The target was a plasmid stabilization protein from Devosia: MTVTISEEAQGDLESIAYFIGMDNPLRAASFVEELVAHCHTLVDHPLRYPLVPDFEERNLRRMPYRGYSVFYQVTGKDVAVIHILNDARDHRTILES

The starting binder was an antibody Fv: VH: QVQLVQSGAEVKKPGSSVKVSCKASGGSISKSIISWVRQAPGQGLEWMGWIMPISGTTNYAQKFQGRVIITADESSNTAYMELNSLKSEDTAVYYCAKTDVLEGPSGGYYYIKYFAIWGQGTMVTVSS VL: DIVLTQTPLSLPVSLGDQASISCRSSQSPSELSFLNHLHWYLQKPGQSPKLLIYKTSNRASGVPDRFSGSGSGTDFTLKISRVEAEDLGVYFCSQENVFFQLTFGAGTKLELK

The site was largely helical. The heavy chain (HC) covered target Y18, M22, D23 and P25 with CDR-H2 and CDR-H3. The light chain (LC) laid CDR-L3 against target residues from A17 to A29, and CDR-L1 against target Q10, L13, E14, E33, V36 and H40. Numbering is sequential along each chain, not by an antibody scheme. All structures and effects on binding were computed, not measured in experiments.

## Round 1: HC 111

The predicted affinity conferred by Y to N at HC position 111 roughly equalled that of the starting design. This CDR-H3 tyrosine had packed against target M22 and hydrogen-bonded through its backbone to target Y18. Asparagine only rested against Y18, suggesting that the ring was dispensable. The substitution was not kept.

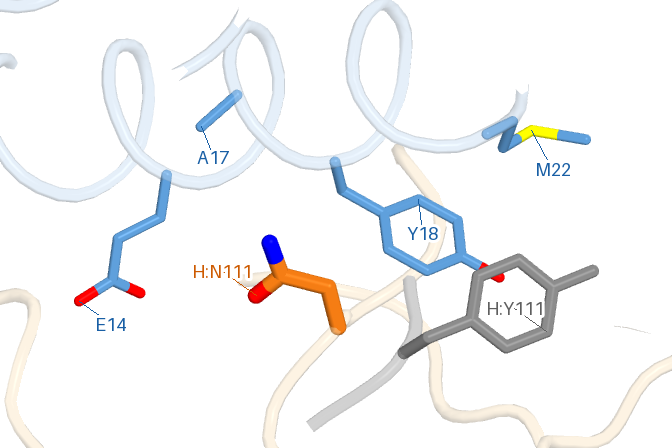
Y to N at HC position 111, with the old side chain gray, the new one orange, and target E14, A17, Y18 and M22 blue. In every panel, a dashed line is a polar contact in that particular model; the description keeps to bonds found in a majority of the models.

## Round 2: HC 57

T to K at HC position 57 left the modelled hold on the target about as it was. In CDR-H2, lysine kept threonine's contact with target D23 but lost its hydrogen bond to the target M22 backbone. The bond from LC E96 to target Y18 also disappeared. Despite the opposite charges, no salt bridge with D23 appeared, and threonine stayed.

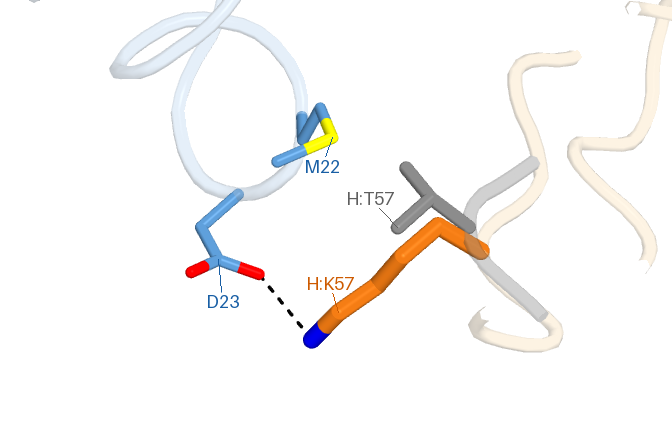
T to K at HC position 57 near target M22 and D23, with the old binder overlaid on the new pose.

## Round 3: HC 109 and 112

Upon Y to F at HC position 109 and I to R at HC position 112, the complex was predicted to form less readily. Both original CDR-H3 residues had only grazed target Y18, and the variant could not be placed reliably. The lost hydroxyl or the added charge might have been responsible. Both substitutions were dropped.

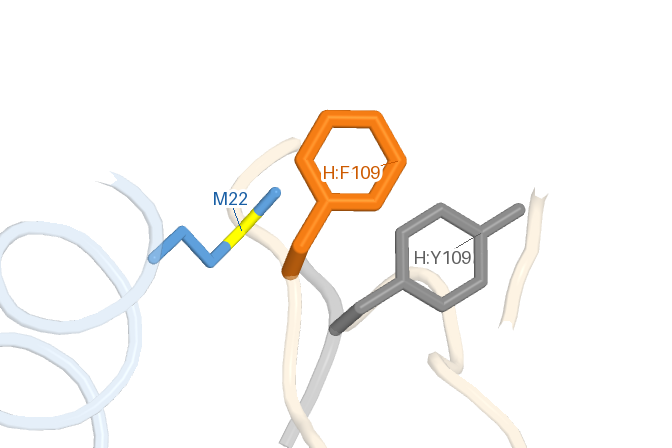
Y to F at HC position 109, with target M22.

## Round 4: HC 57

With T to G at HC position 57, computed affinity about matched that of the best design so far, still the starting one. Glycine merely brushed target M22, giving up threonine's hydrogen bond there and its contact with target D23. As with lysine, this implied that the threonine contributed little, though it was retained.

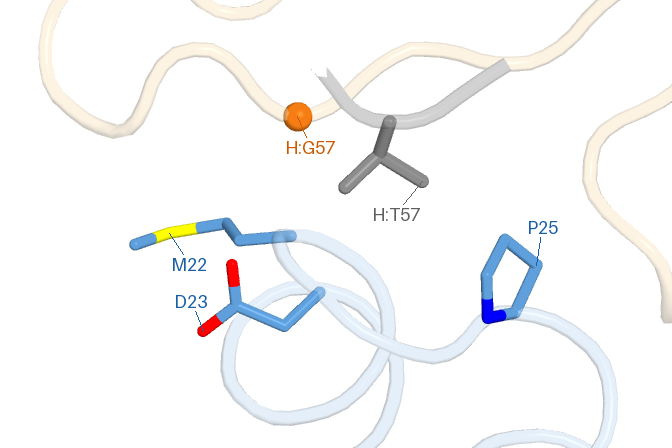
T to G at HC position 57, with target M22, D23 and P25.

## Round 5: LC 99

F to L at LC position 99 left the predicted grip essentially unchanged. Leucine sat against target L26 and A29 as the CDR-L3 phenylalanine had, and LC H37 gained a hydrogen bond to target Y18. A smaller hydrophobic side chain apparently sufficed for this nonpolar patch, but it was not adopted.

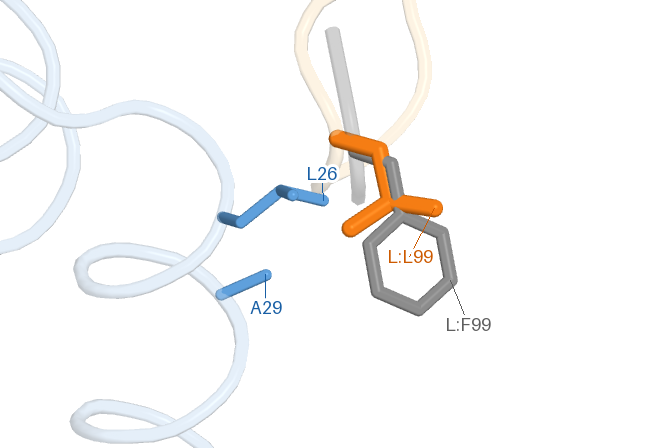
F to L at LC position 99, with target L26 and A29.

## Round 6: HC 106

After S to H at HC position 106, the modelled complex formed about as readily. Serine in CDR-H3 had scarcely reached target R89, whereas histidine hydrogen-bonded to it through the backbone and leaned on target I94. The added contacts brought no evident benefit, so serine stayed.

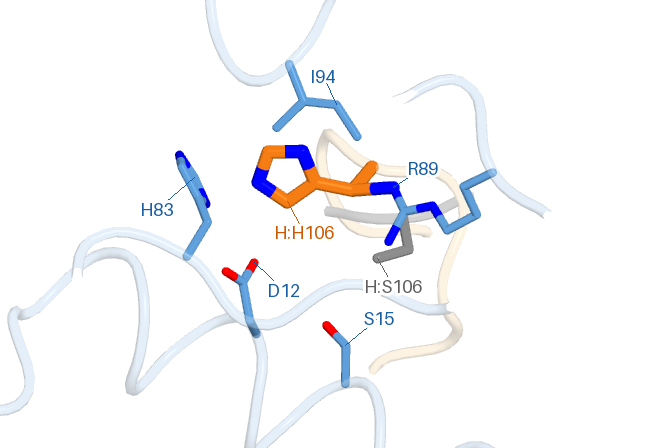
S to H at HC position 106, with target residues including R89 and I94.

## Round 7: HC 111 and LC 99

The affinity expected from Y to F at HC position 111 and F to L at LC position 99 was about level with the best design so far. HC F111 packed against target Y18 and M22 without the former backbone hydrogen bond, while LC L99 held target L26 but not A29. LC H37 gained contact with target Y18, and LC K55 a salt bridge with target E14. Gains and losses may have cancelled, and neither substitution was kept.

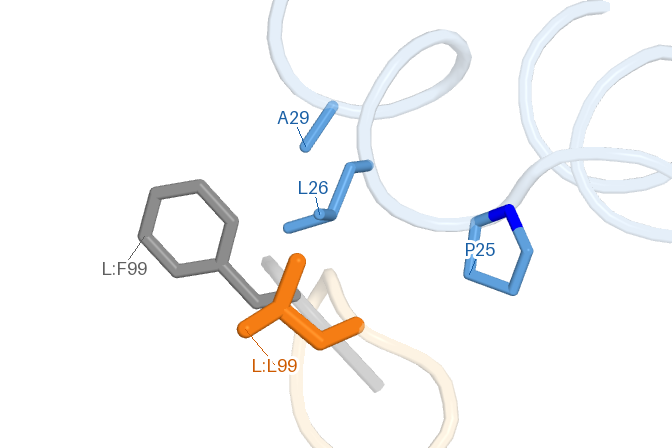
F to L at LC position 99, with target P25, L26 and A29.

## Round 8: LC 34 and 100

F to E at LC position 34 and F to P at LC position 100 left the computed hold much as it was. LC F34 had covered target Q10 and L13; glutamate instead met target I5 and hydrogen-bonded to target H40. Proline kept none of LC F100's contacts with target A17, Y18, P25 and A28. The pose shifted, bringing HC M52 onto target Y18 and G21, which perhaps compensated. The pair was set aside.

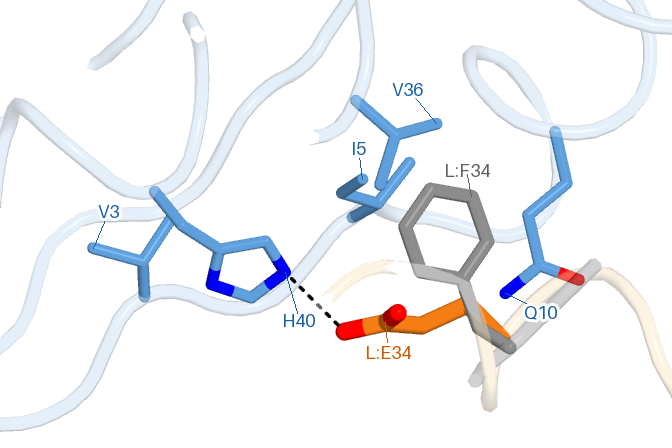
F to E at LC position 34 near target I5, Q10 and H40, with the old binder overlaid on the new pose.

## Round 9: HC 111 and LC 35

Upon Y to K at HC position 111 and L to T at LC position 35, the complex was expected to form less readily. The tyrosine had contacted target Y18 and M22, and the CDR-L1 leucine target E14. No trustworthy pose emerged to show whether the new charge or the shorter side chain mattered. Both were discarded.

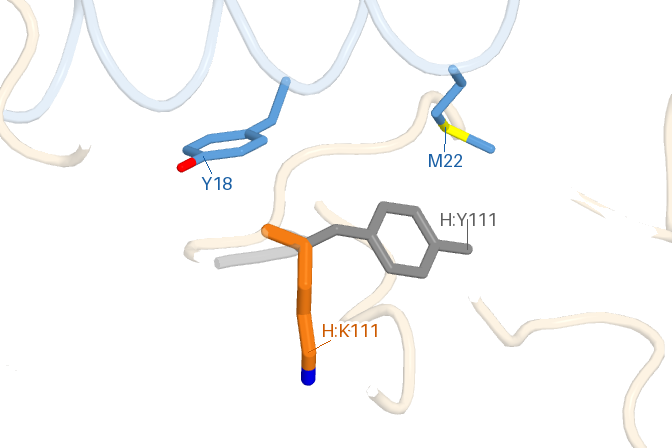
Y to K at HC position 111 near target Y18 and M22, with the variant overlaid on the earlier pose.

## Round 10: LC 35

The predicted affinity conferred by L to V at LC position 35 trailed far behind the best design so far. Leucine had lain against target E14, and the valine variant had no dependable pose. Valine and threonine are both shorter and branch nearer the backbone, so leucine's reach or shape may explain this round and the previous one. Leucine stayed.

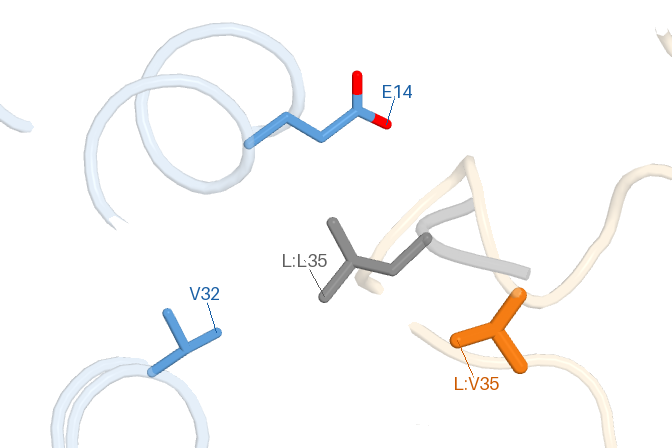
L to V at LC position 35, with target E14 and V32.

## Round 11: LC 98

V to L at LC position 98 tightened the modelled hold on the target. Valine in CDR-L3 had packed against target A29, while leucine lightly touched target P25, A29 and E33. LC H37 gained packing and a hydrogen bond with target Y18, as HC Y111 lost its bond to Y18 and its contact with target M22. The longer side chain may have helped indirectly, by adjusting the surrounding fit. This became the best design so far.

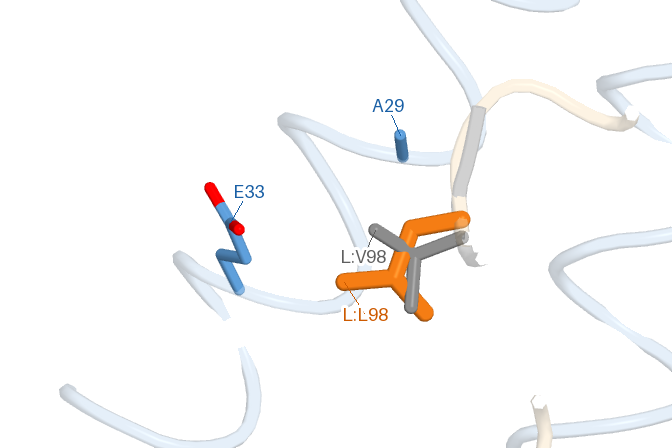
V to L at LC position 98, with target A29 and E33.

## Round 12: LC 34 and 99

With F to L at both LC positions 34 and 99, the complex was predicted to form far less readily. In the starting design, these rings had met target Q10 and L13, and target L26 and A29, respectively. The variant could not be positioned with confidence. Each position had tolerated change before LC L98 arrived, so the combination or the new background may have mattered. Both phenylalanines stayed.

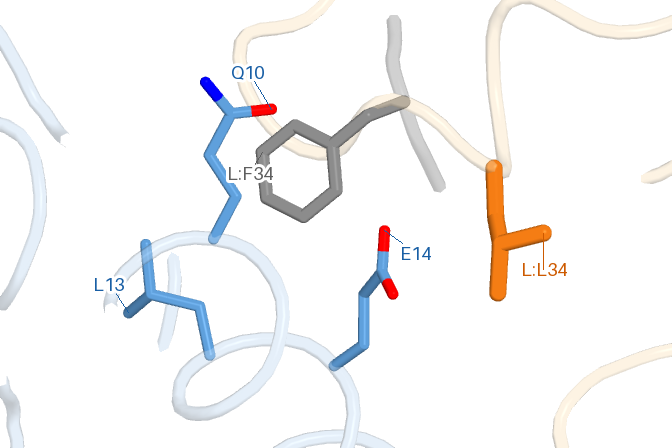
F to L at LC position 34, with target Q10, L13 and E14.

## Round 13: LC 97

The computed affinity conferred by N to L at LC position 97 exceeded that of the best design so far. Neither residue made lasting contact with the target, but the pose moved. HC W50 gained packing with target P25 and HC M52 with target G21, while HC S55 replaced HC T57 in bonding to the target M22 backbone. Leucine possibly reshaped CDR-L3 and so reseated the binder. It was carried forward with LC L98.

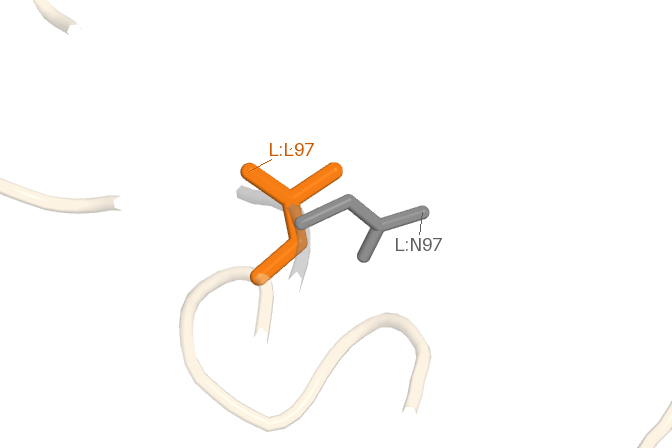
N to L at LC position 97, with no target residue near enough to draw.

## Round 14: HC 114

Y to H at HC position 114 loosened the predicted hold. The CDR-H3 tyrosine had just skimmed target Y18, and histidine made no stable contact. HC W50 came off target P25 and HC Y109 off target S15, although HC T57 regained target M22. The larger ring may have supported the loop's position, and it was retained.

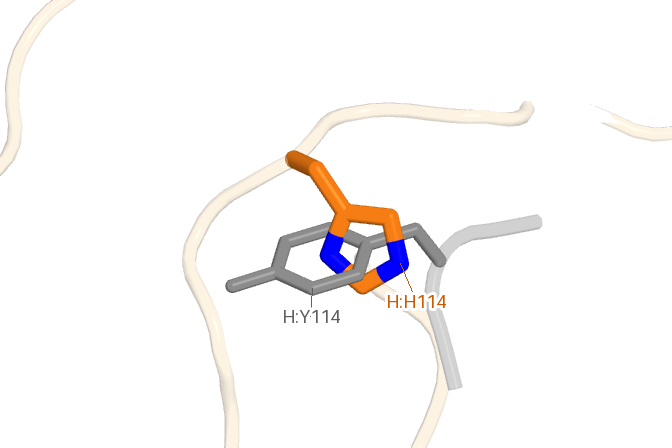
Y to H at HC position 114, with the old binder overlaid on the new pose and no target residue near enough to draw.

## Round 15: LC 31 and 100

Upon E to P at LC position 31 and F to L at LC position 100, the modelled complex formed more readily. Proline kept glutamate's packing against target H40 without the hydrogen bond. LC position 100 moved from target L26 to A29. HC I33 and M52 gained target Y18, and HC I54 gained target M22, while LC L35 left target E14. A stiffer CDR-L1 or a better-fitting CDR-L3 could have helped, but neither substitution was tested alone. Both were kept.

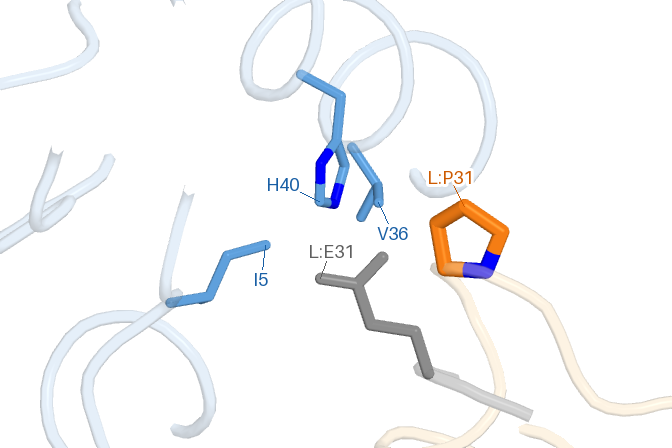
E to P at LC position 31, with target I5, V36 and H40.

## The resulting design

The best design overall carried LC P31, L97, L98 and L100: VH: QVQLVQSGAEVKKPGSSVKVSCKASGGSISKSIISWVRQAPGQGLEWMGWIMPISGTTNYAQKFQGRVIITADESSNTAYMELNSLKSEDTAVYYCAKTDVLEGPSGGYYYIKYFAIWGQGTMVTVSS VL: DIVLTQTPLSLPVSLGDQASISCRSSQSPSPLSFLNHLHWYLQKPGQSPKLLIYKTSNRASGVPDRFSGSGSGTDFTLKISRVEAEDLGVYFCSQELLFLQLTFGAGTKLELK

Its predicted binding was far better than the starting design's, with moderate confidence in the modelled interface.

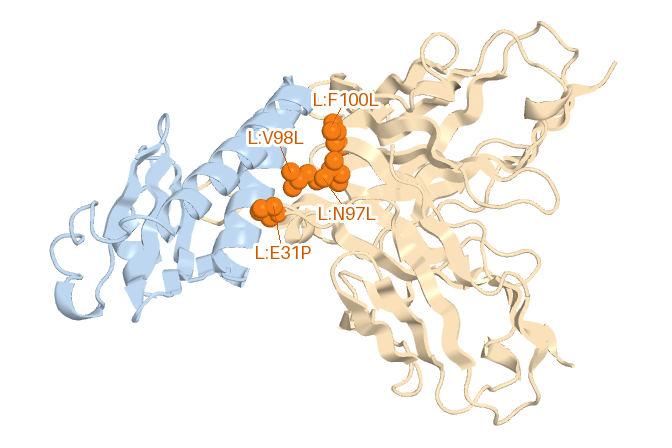
The whole final complex, with the target pale blue, the binder pale orange and side chains that differ from the start as orange spheres.

## What the predictions favored

The predictions favored hydrophobic and aromatic cover over target Y18, M22 and P25, supplied chiefly by HC I33, W50, M52, I54, V101, Y110 and I112 and by LC F99. Acidic residues took polar partners: target E14 paired with LC K55, LC H37 and HC Y114, and target D12 with HC Y109. LC L32 and F34 provided nonpolar packing around target V36. Most of these roles were read from the model rather than tested singly.

The predicted gains came from leucines at LC 97 and 98, then proline at LC 31 together with leucine at LC 100, apparently as much through overall fit as through direct contact. Changes at HC 57, 106 and 111 offered no gain. The predictions argued against valine at LC 35 and histidine at HC 114, and against the pairs HC F109 with HC R112, HC K111 with LC T35, and LC L34 with LC L99.